The target is the FAD assembly factor SdhE from Gammaproteobacteria.

Target sequence: MDEEHKRMRWASRRGMLELDLILEPFVRLHYAQLDEQGRSRYRELMTCQDQELFDWFLRKRVPDNAEHAYMVRTILSARRAEDTPP

Starting binder sequence: SRREFERAMRELRRWGRRQPSEEVRRKAEEALRRIEALAAGGMSHDVAADRLETLLRLFKRKARRQ

This is the structural model for those sequences.
Amino acid sequence: MDEEHKRMRWASRRGMLELDLILEPFVRLHYAQLDEQGRSRYRELMTCQDQELFDWFLRKRVPDNAEHAYMVRTILSARRAEDTPP
Amino acid sequence: SRREFERAMRELRRWGRRQPSEEVRRKAEEALRRIEALAAGGMSHDVAADRLETLLRLFKRKARRQ
């Protein structure tokens, strides 16, 4: 695992357990497969506050920032695909 | 409500104690301690119950992954 990936795994550890349970599997299973734009979106998302992330992921609120909205949808879609057979 | 909070606490505790993984058991107990402390510090019991229910769902999903 390269140094950037290690940094993102570290940044994905938030102060809220709910967020850790959502973000840790995503960064572990999917981050390395993102293209550069996707990695940039994830990095920027990790600069947001825990309460904002909680609202977006767990309260289904839509981020005002389109890049954040895209990344949140990407993360949630990856989790749904893991849980739901086609 | 307080009844929903207490029920959610019991459910997560019961589920966690049954888990074969020591790591999962510790994480469940940590979650219980943190939410209980937040409720004692002023978080409404409705919010605390919802968080516990969400955590249980997330833990169950993680535990099924093999």

Every statement about binding here is computed from predicted structures, with nothing measured.

## Mutant 1: R61E

R61E, in the binder's third helix, is expected to give a stronger binder. Arg61 forms a salt bridge with target Asp83 but also lies against the positively charged target Arg79. Glu61 pairs with Arg79 instead, probably turning repulsion into attraction, and binder Leu58 gains contact with target Ile22. This mutant becomes the incumbent, the design on which further mutations are made and judged.

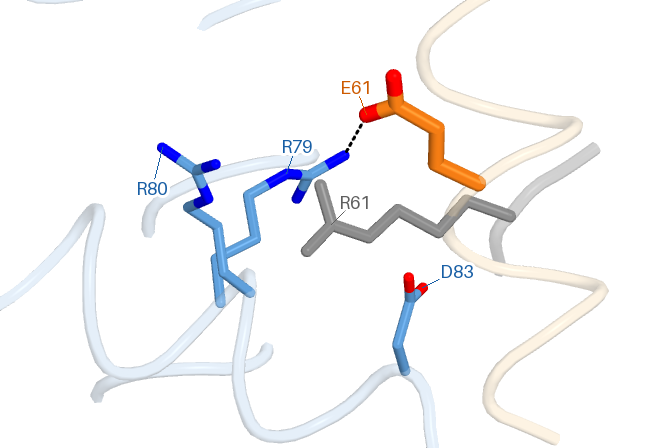
R61E near target Arg79, Arg80 and Asp83, with the old side chain gray, the new one orange and target residues blue. Each close-up shows one of several predicted models, with close polar atoms joined by dashes; the text follows the consensus of the predictions, so the two can differ.

## Mutant 2: L58F

L58F, on the same helix, ranks lower. Binder Leu58 rests against target Glu18, Leu21 and Ile22, whereas phenylalanine meets target Ile22, Leu58 and Arg79 in a shifted pose. Some new contacts form, but the salt bridges from binder Glu61 and Lys62 to target Arg79 and Glu24 break. The ring may be too bulky, and leucine stays.

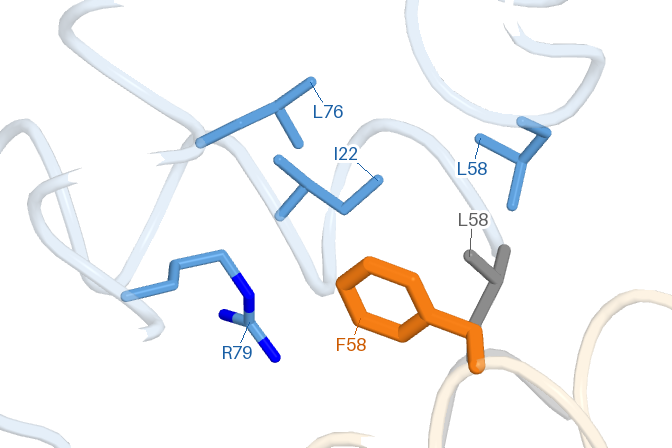
L58F beside target Ile22, Leu58 and Arg79, with the old binder laid onto the new pose.

## Mutant 3: R51E and L58Q

Together, R51E and L58Q are expected to hurt badly, and both are dropped. The binder can no longer be placed reliably on the target. One mutation reverses the charge that pairs with target Glu18, and the other puts a polar amide in a hydrophobic contact. Either could be responsible.

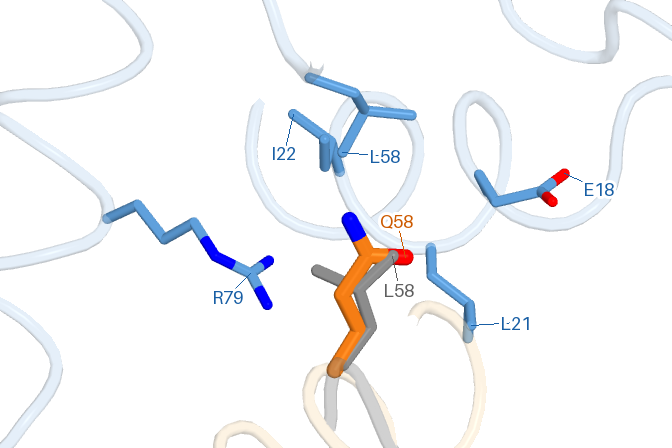
L58Q laid onto the earlier pose, near target Glu18, Leu21 and Ile22.

## Mutant 4: V47E

V47E is expected to help. Val47, earlier in the third helix, has no consistent partner, while the longer, acidic glutamate forms a salt bridge with target Arg59. Binder Arg65 also gains one with target Asp83. These charge pairs plausibly explain the gain, and Glu47 joins the incumbent.

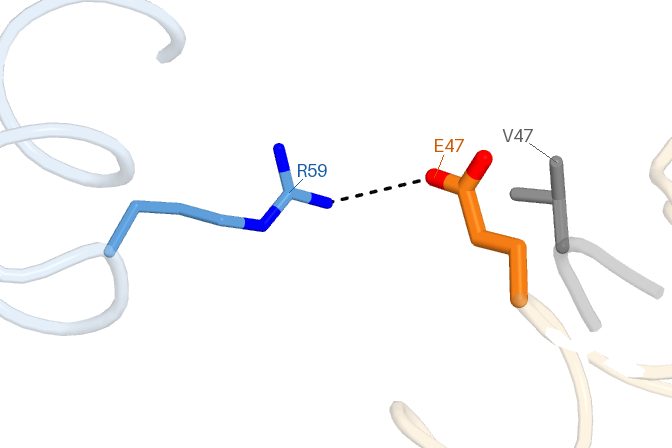
V47E beside target Arg59.

## Mutant 5: K62I

K62I ranks about level with the incumbent. A salt bridge to target Glu24 gives way to hydrophobic contact with target Leu21, apparently an even trade. Lys62 stays.

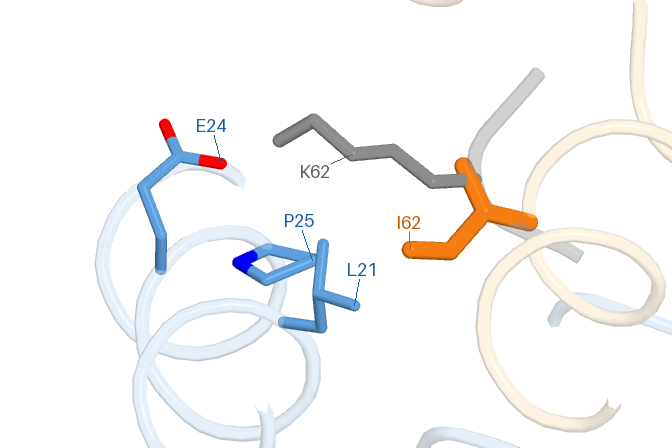
K62I near target Leu21, Glu24 and Pro25.

## Mutant 6: L55K

The L55K mutant is expected to be a much weaker binder. Binder Leu55 sits against target Leu17 and Glu18, and with lysine the prediction finds no dependable arrangement. Burying a charge probably costs more than pairing with Glu18 could repay, so Leu55 is kept.

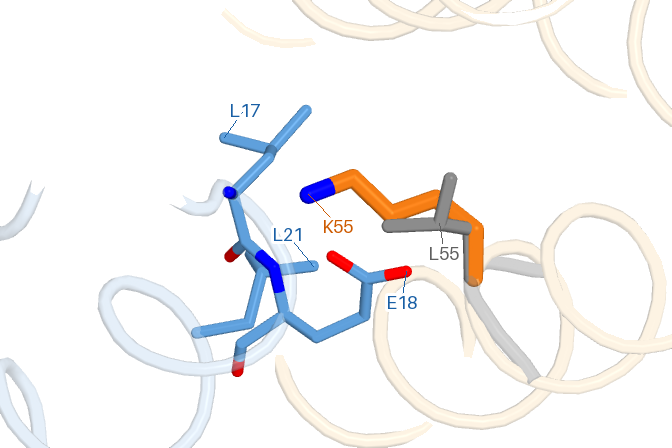
L55K laid onto the earlier pose, near target Leu17, Glu18 and Leu21.

## Mutant 7: E47W

E47W is expected to hurt and is set aside. Tryptophan lies against target Gln51 and Phe54, and binder Thr54 also reaches that phenylalanine. However, the salt bridge to target Arg59 disappears, as does the packing of binder Arg65 against target Glu82. The added surface seems not to make up for the charge pair.

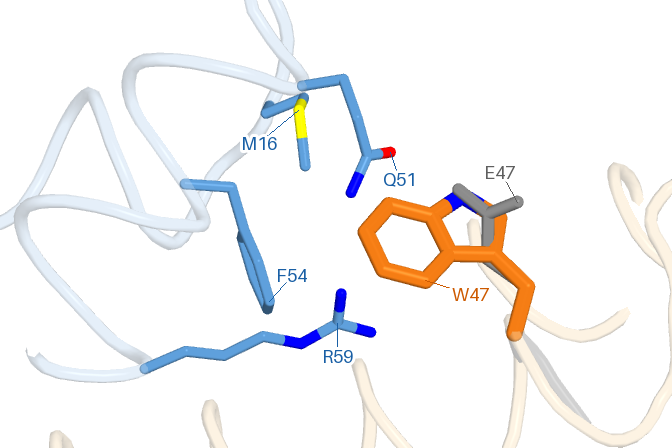
E47W near target Gln51, Phe54 and Arg59, with the old binder laid onto the new pose.

## Mutant 8: L58K

With L58K, the design ranks far lower, and the incumbent stands. The binder's placement becomes uncertain. As glutamine would, lysine brings a polar group to where leucine covers target Leu21 and Ile22, a patch that probably needs a nonpolar partner.

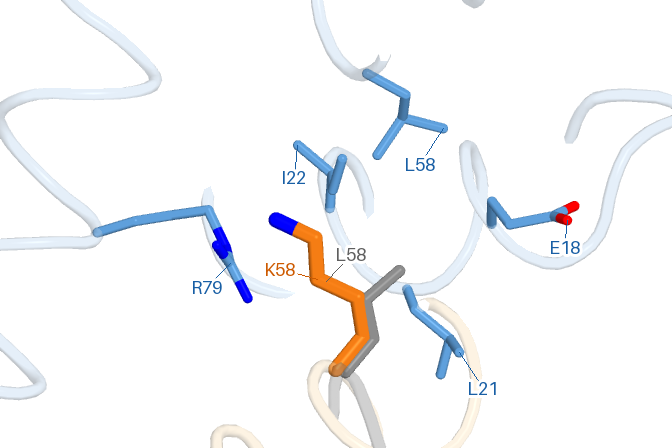
L58K laid onto the earlier pose, near target Glu18, Leu21 and Ile22.

## Mutant 9: K62Q

K62Q is expected to make little difference and is not adopted. Glutamine gives up the salt bridge to target Glu24 and only grazes target Leu21, Pro25 and Arg79. Two unlike replacements now lose that bridge without penalty, suggesting that it contributes little.

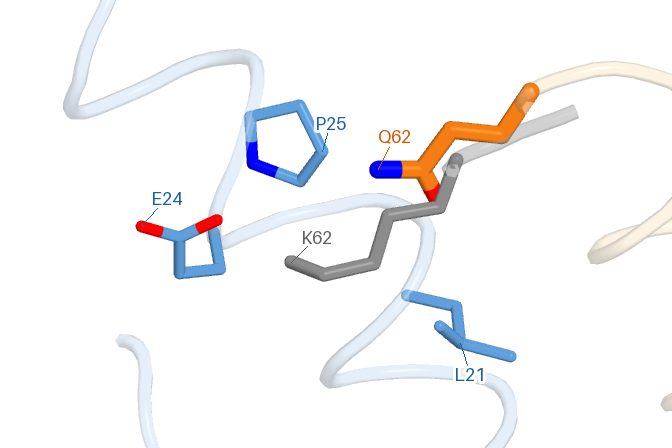
K62Q near target Leu21, Glu24 and Pro25.

## Mutant 10: R51N and R64W

Combining R51N with R64W is expected to give a far weaker binder, so both arginines stay. Their salt bridges, to target Glu18 and Asp83 respectively, are unavailable to the neutral replacements, and no trustworthy complex emerges. The two effects cannot be separated.

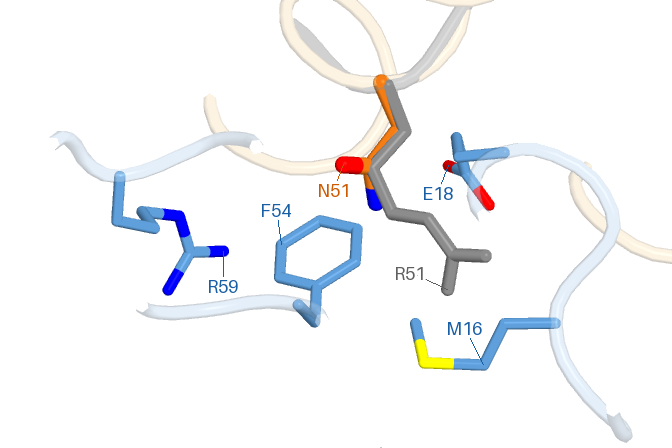
R51N laid onto the earlier pose, near target Met16, Glu18 and Phe54.

## Mutant 11: E47L

E47L ranks lower and is discarded. Leucine cannot form the salt bridge with target Arg59 and finds no lasting contact in its place, much like the original valine.

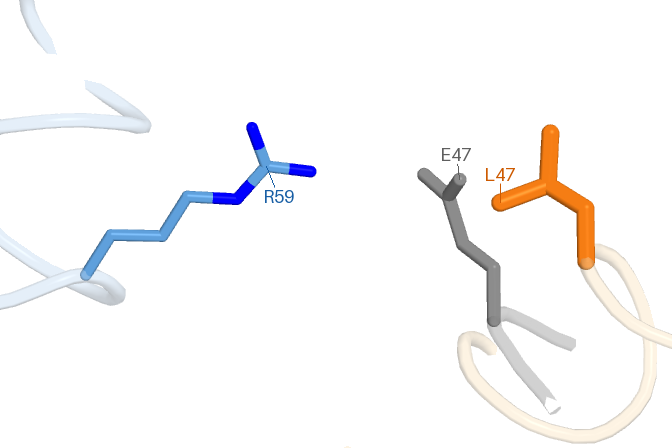
E47L beside target Arg59.

## Mutant 12: E47Q

E47Q is expected to weaken binding. Glutamine has nearly the shape of glutamate but no charge, and it holds on to neither target Arg59 nor any other target residue. This is the clearest sign that charge is what matters at position 47. Glu47 remains.

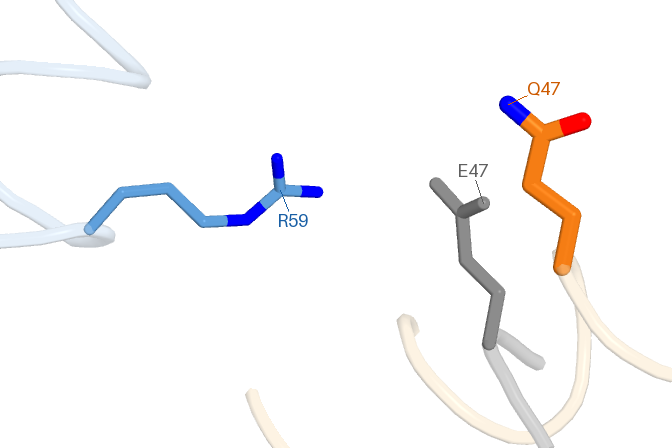
E47Q beside target Arg59.

## Mutant 13: R65D

R65D, near the binder's C-terminus, ranks lower. Although close to target Arg79, Arg65 forms salt bridges with target Glu82 and Asp83. Aspartate loses both and sets its negative charge beside Asp83, which likely repels it. The incumbent keeps Arg65.

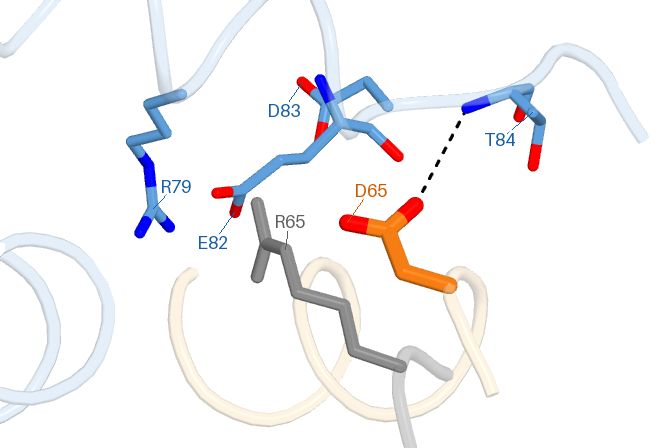
R65D near target Arg79, Glu82 and Asp83.

## Mutant 14: D50F

D50F is expected to produce a much stronger binder. Asp50 pairs with target Arg59 in the starting design but has no stable contact in the incumbent, where Glu47 pairs with that arginine. Phe50 settles against target Phe54 and Arg59, and binder Arg51 gains contact with the same phenylalanine. An aromatic ring suits both another ring and the flat face of an arginine, which may explain the large gain. This is the new incumbent.

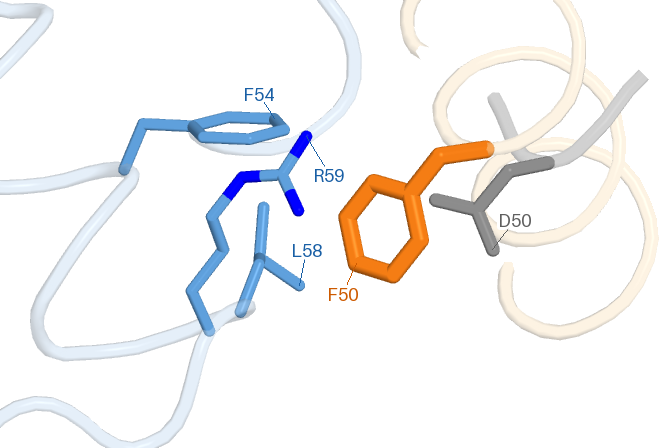
D50F near target Phe54, Leu58 and Arg59.

## Mutant 15: T54F

T54F, a helical turn further along, ranks far lower, so Thr54 stays. Both side chains touch target Leu58, and the only loss is the packing of binder Arg65 against target Arg79. Crowding is possible, but the contacts do not explain so large a drop.

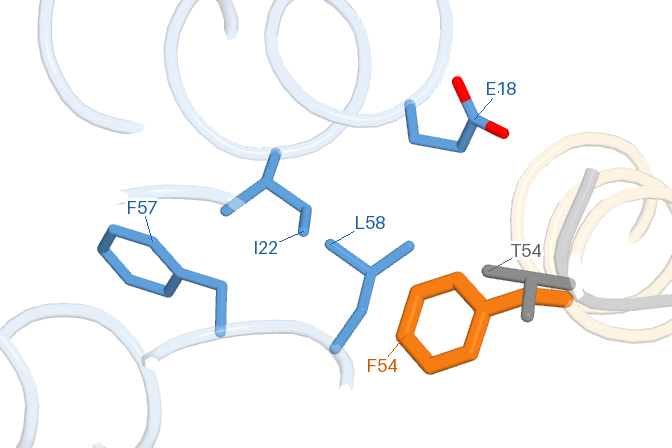
T54F near target Glu18, Ile22, Phe57 and Leu58.

## Mutant 16: F59L and E61D

The pair F59L and E61D is expected to help, and both enter the incumbent. Leu59 keeps the phenylalanine's contact with target Leu21 but not with Leu17. Asp61, like glutamate, pairs with target Arg79 while lying near the like-charged target Asp83. The contacts offer no clear reason for the gain, and neither mutation can be credited alone.

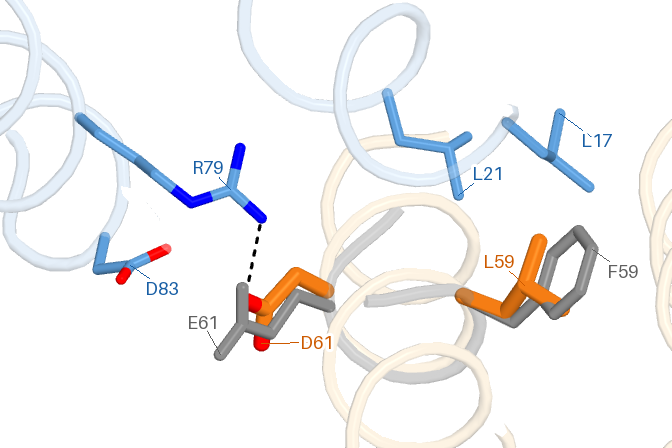
F59L and E61D near target Leu17, Leu21, Arg79 and Asp83.

## Mutant 17: F50W

F50W leaves the ranking essentially unchanged. Tryptophan retains contact with target Phe54 and Arg59 and extends to target Leu58, which binder Thr54 stops touching. The larger ring seems merely to redistribute the packing, and Phe50 is kept.

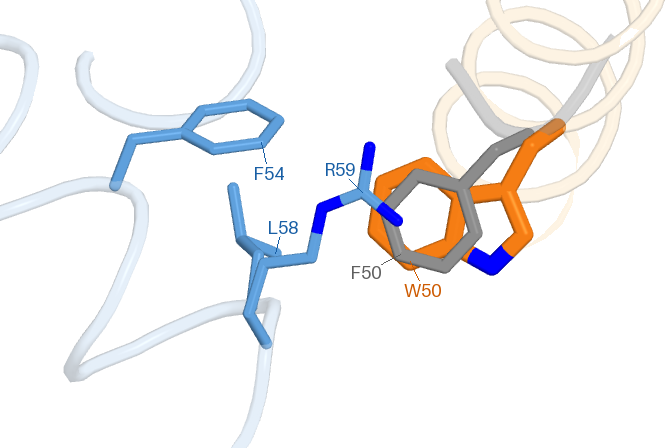
F50W near target Phe54, Leu58 and Arg59.

## Mutant 18: L55R

L55R is expected to hurt severely and is rejected. Without leucine against target Leu17 and Glu18, the binder again lacks a well-defined position. Arginine echoes lysine here, supporting the inference that this site needs a hydrophobic side chain despite the neighboring acid.

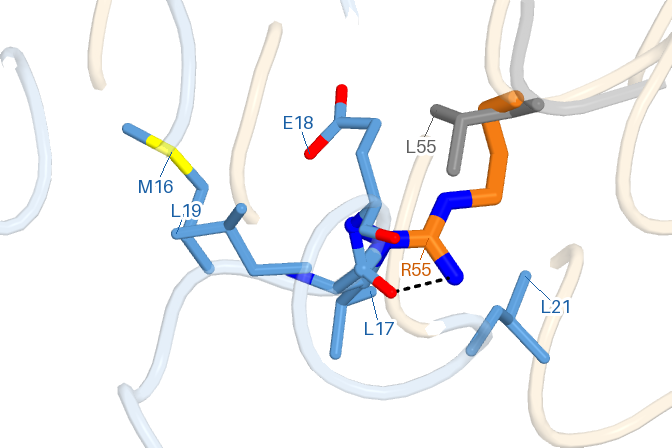
L55R near target Leu17, Glu18 and Leu21.

## What SdhE wants from a binder

The best design overall is mutant 16, which differs from the start by V47E, D50F, F59L and R61D and is expected to be a far stronger binder.

Final sequence: SRREFERAMRELRRWGRRQPSEEVRRKAEEALRRIEALAAGGMSHDEAAFRLETLLRLLKDKARRQ

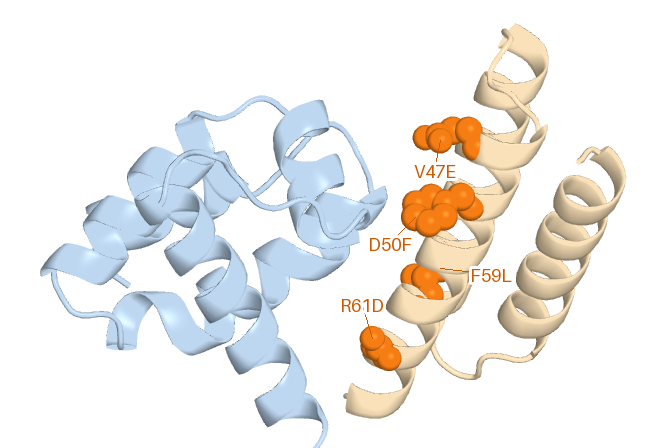
The final complex, with the target pale blue, the binder pale orange and the side chains that differ from the start as orange spheres.

The predictions favor an interface carried by the binder's third helix, with a hydrophobic center. Binder Leu55, Leu58 and Leu59 cover the target helix bearing Leu17, Glu18, Leu21 and Ile22. Beside them, an aromatic residue at position 50, either phenylalanine or tryptophan, meets target Phe54 and Arg59, while the small Thr54 fits against target Leu58.

Around this center, the predictions favor complementary charges: an acid at binder position 61 for target Arg79, and arginine at 65 for target Glu82 and Asp83. Glutamate is the preferred residue among those tried at 47, although its bridge to target Arg59 is not among the final design's contacts. Binder Arg51 and Arg64 pair with target Glu18 and Asp83 and seem worth keeping, though neither is mutated alone. Position 62 tolerates lysine, isoleucine or glutamine.

The predictions disfavor a positive charge at binder position 55 or 58, phenylalanine at 54 or 58, a neutral residue at 47, arginine at 61 and aspartate at 65.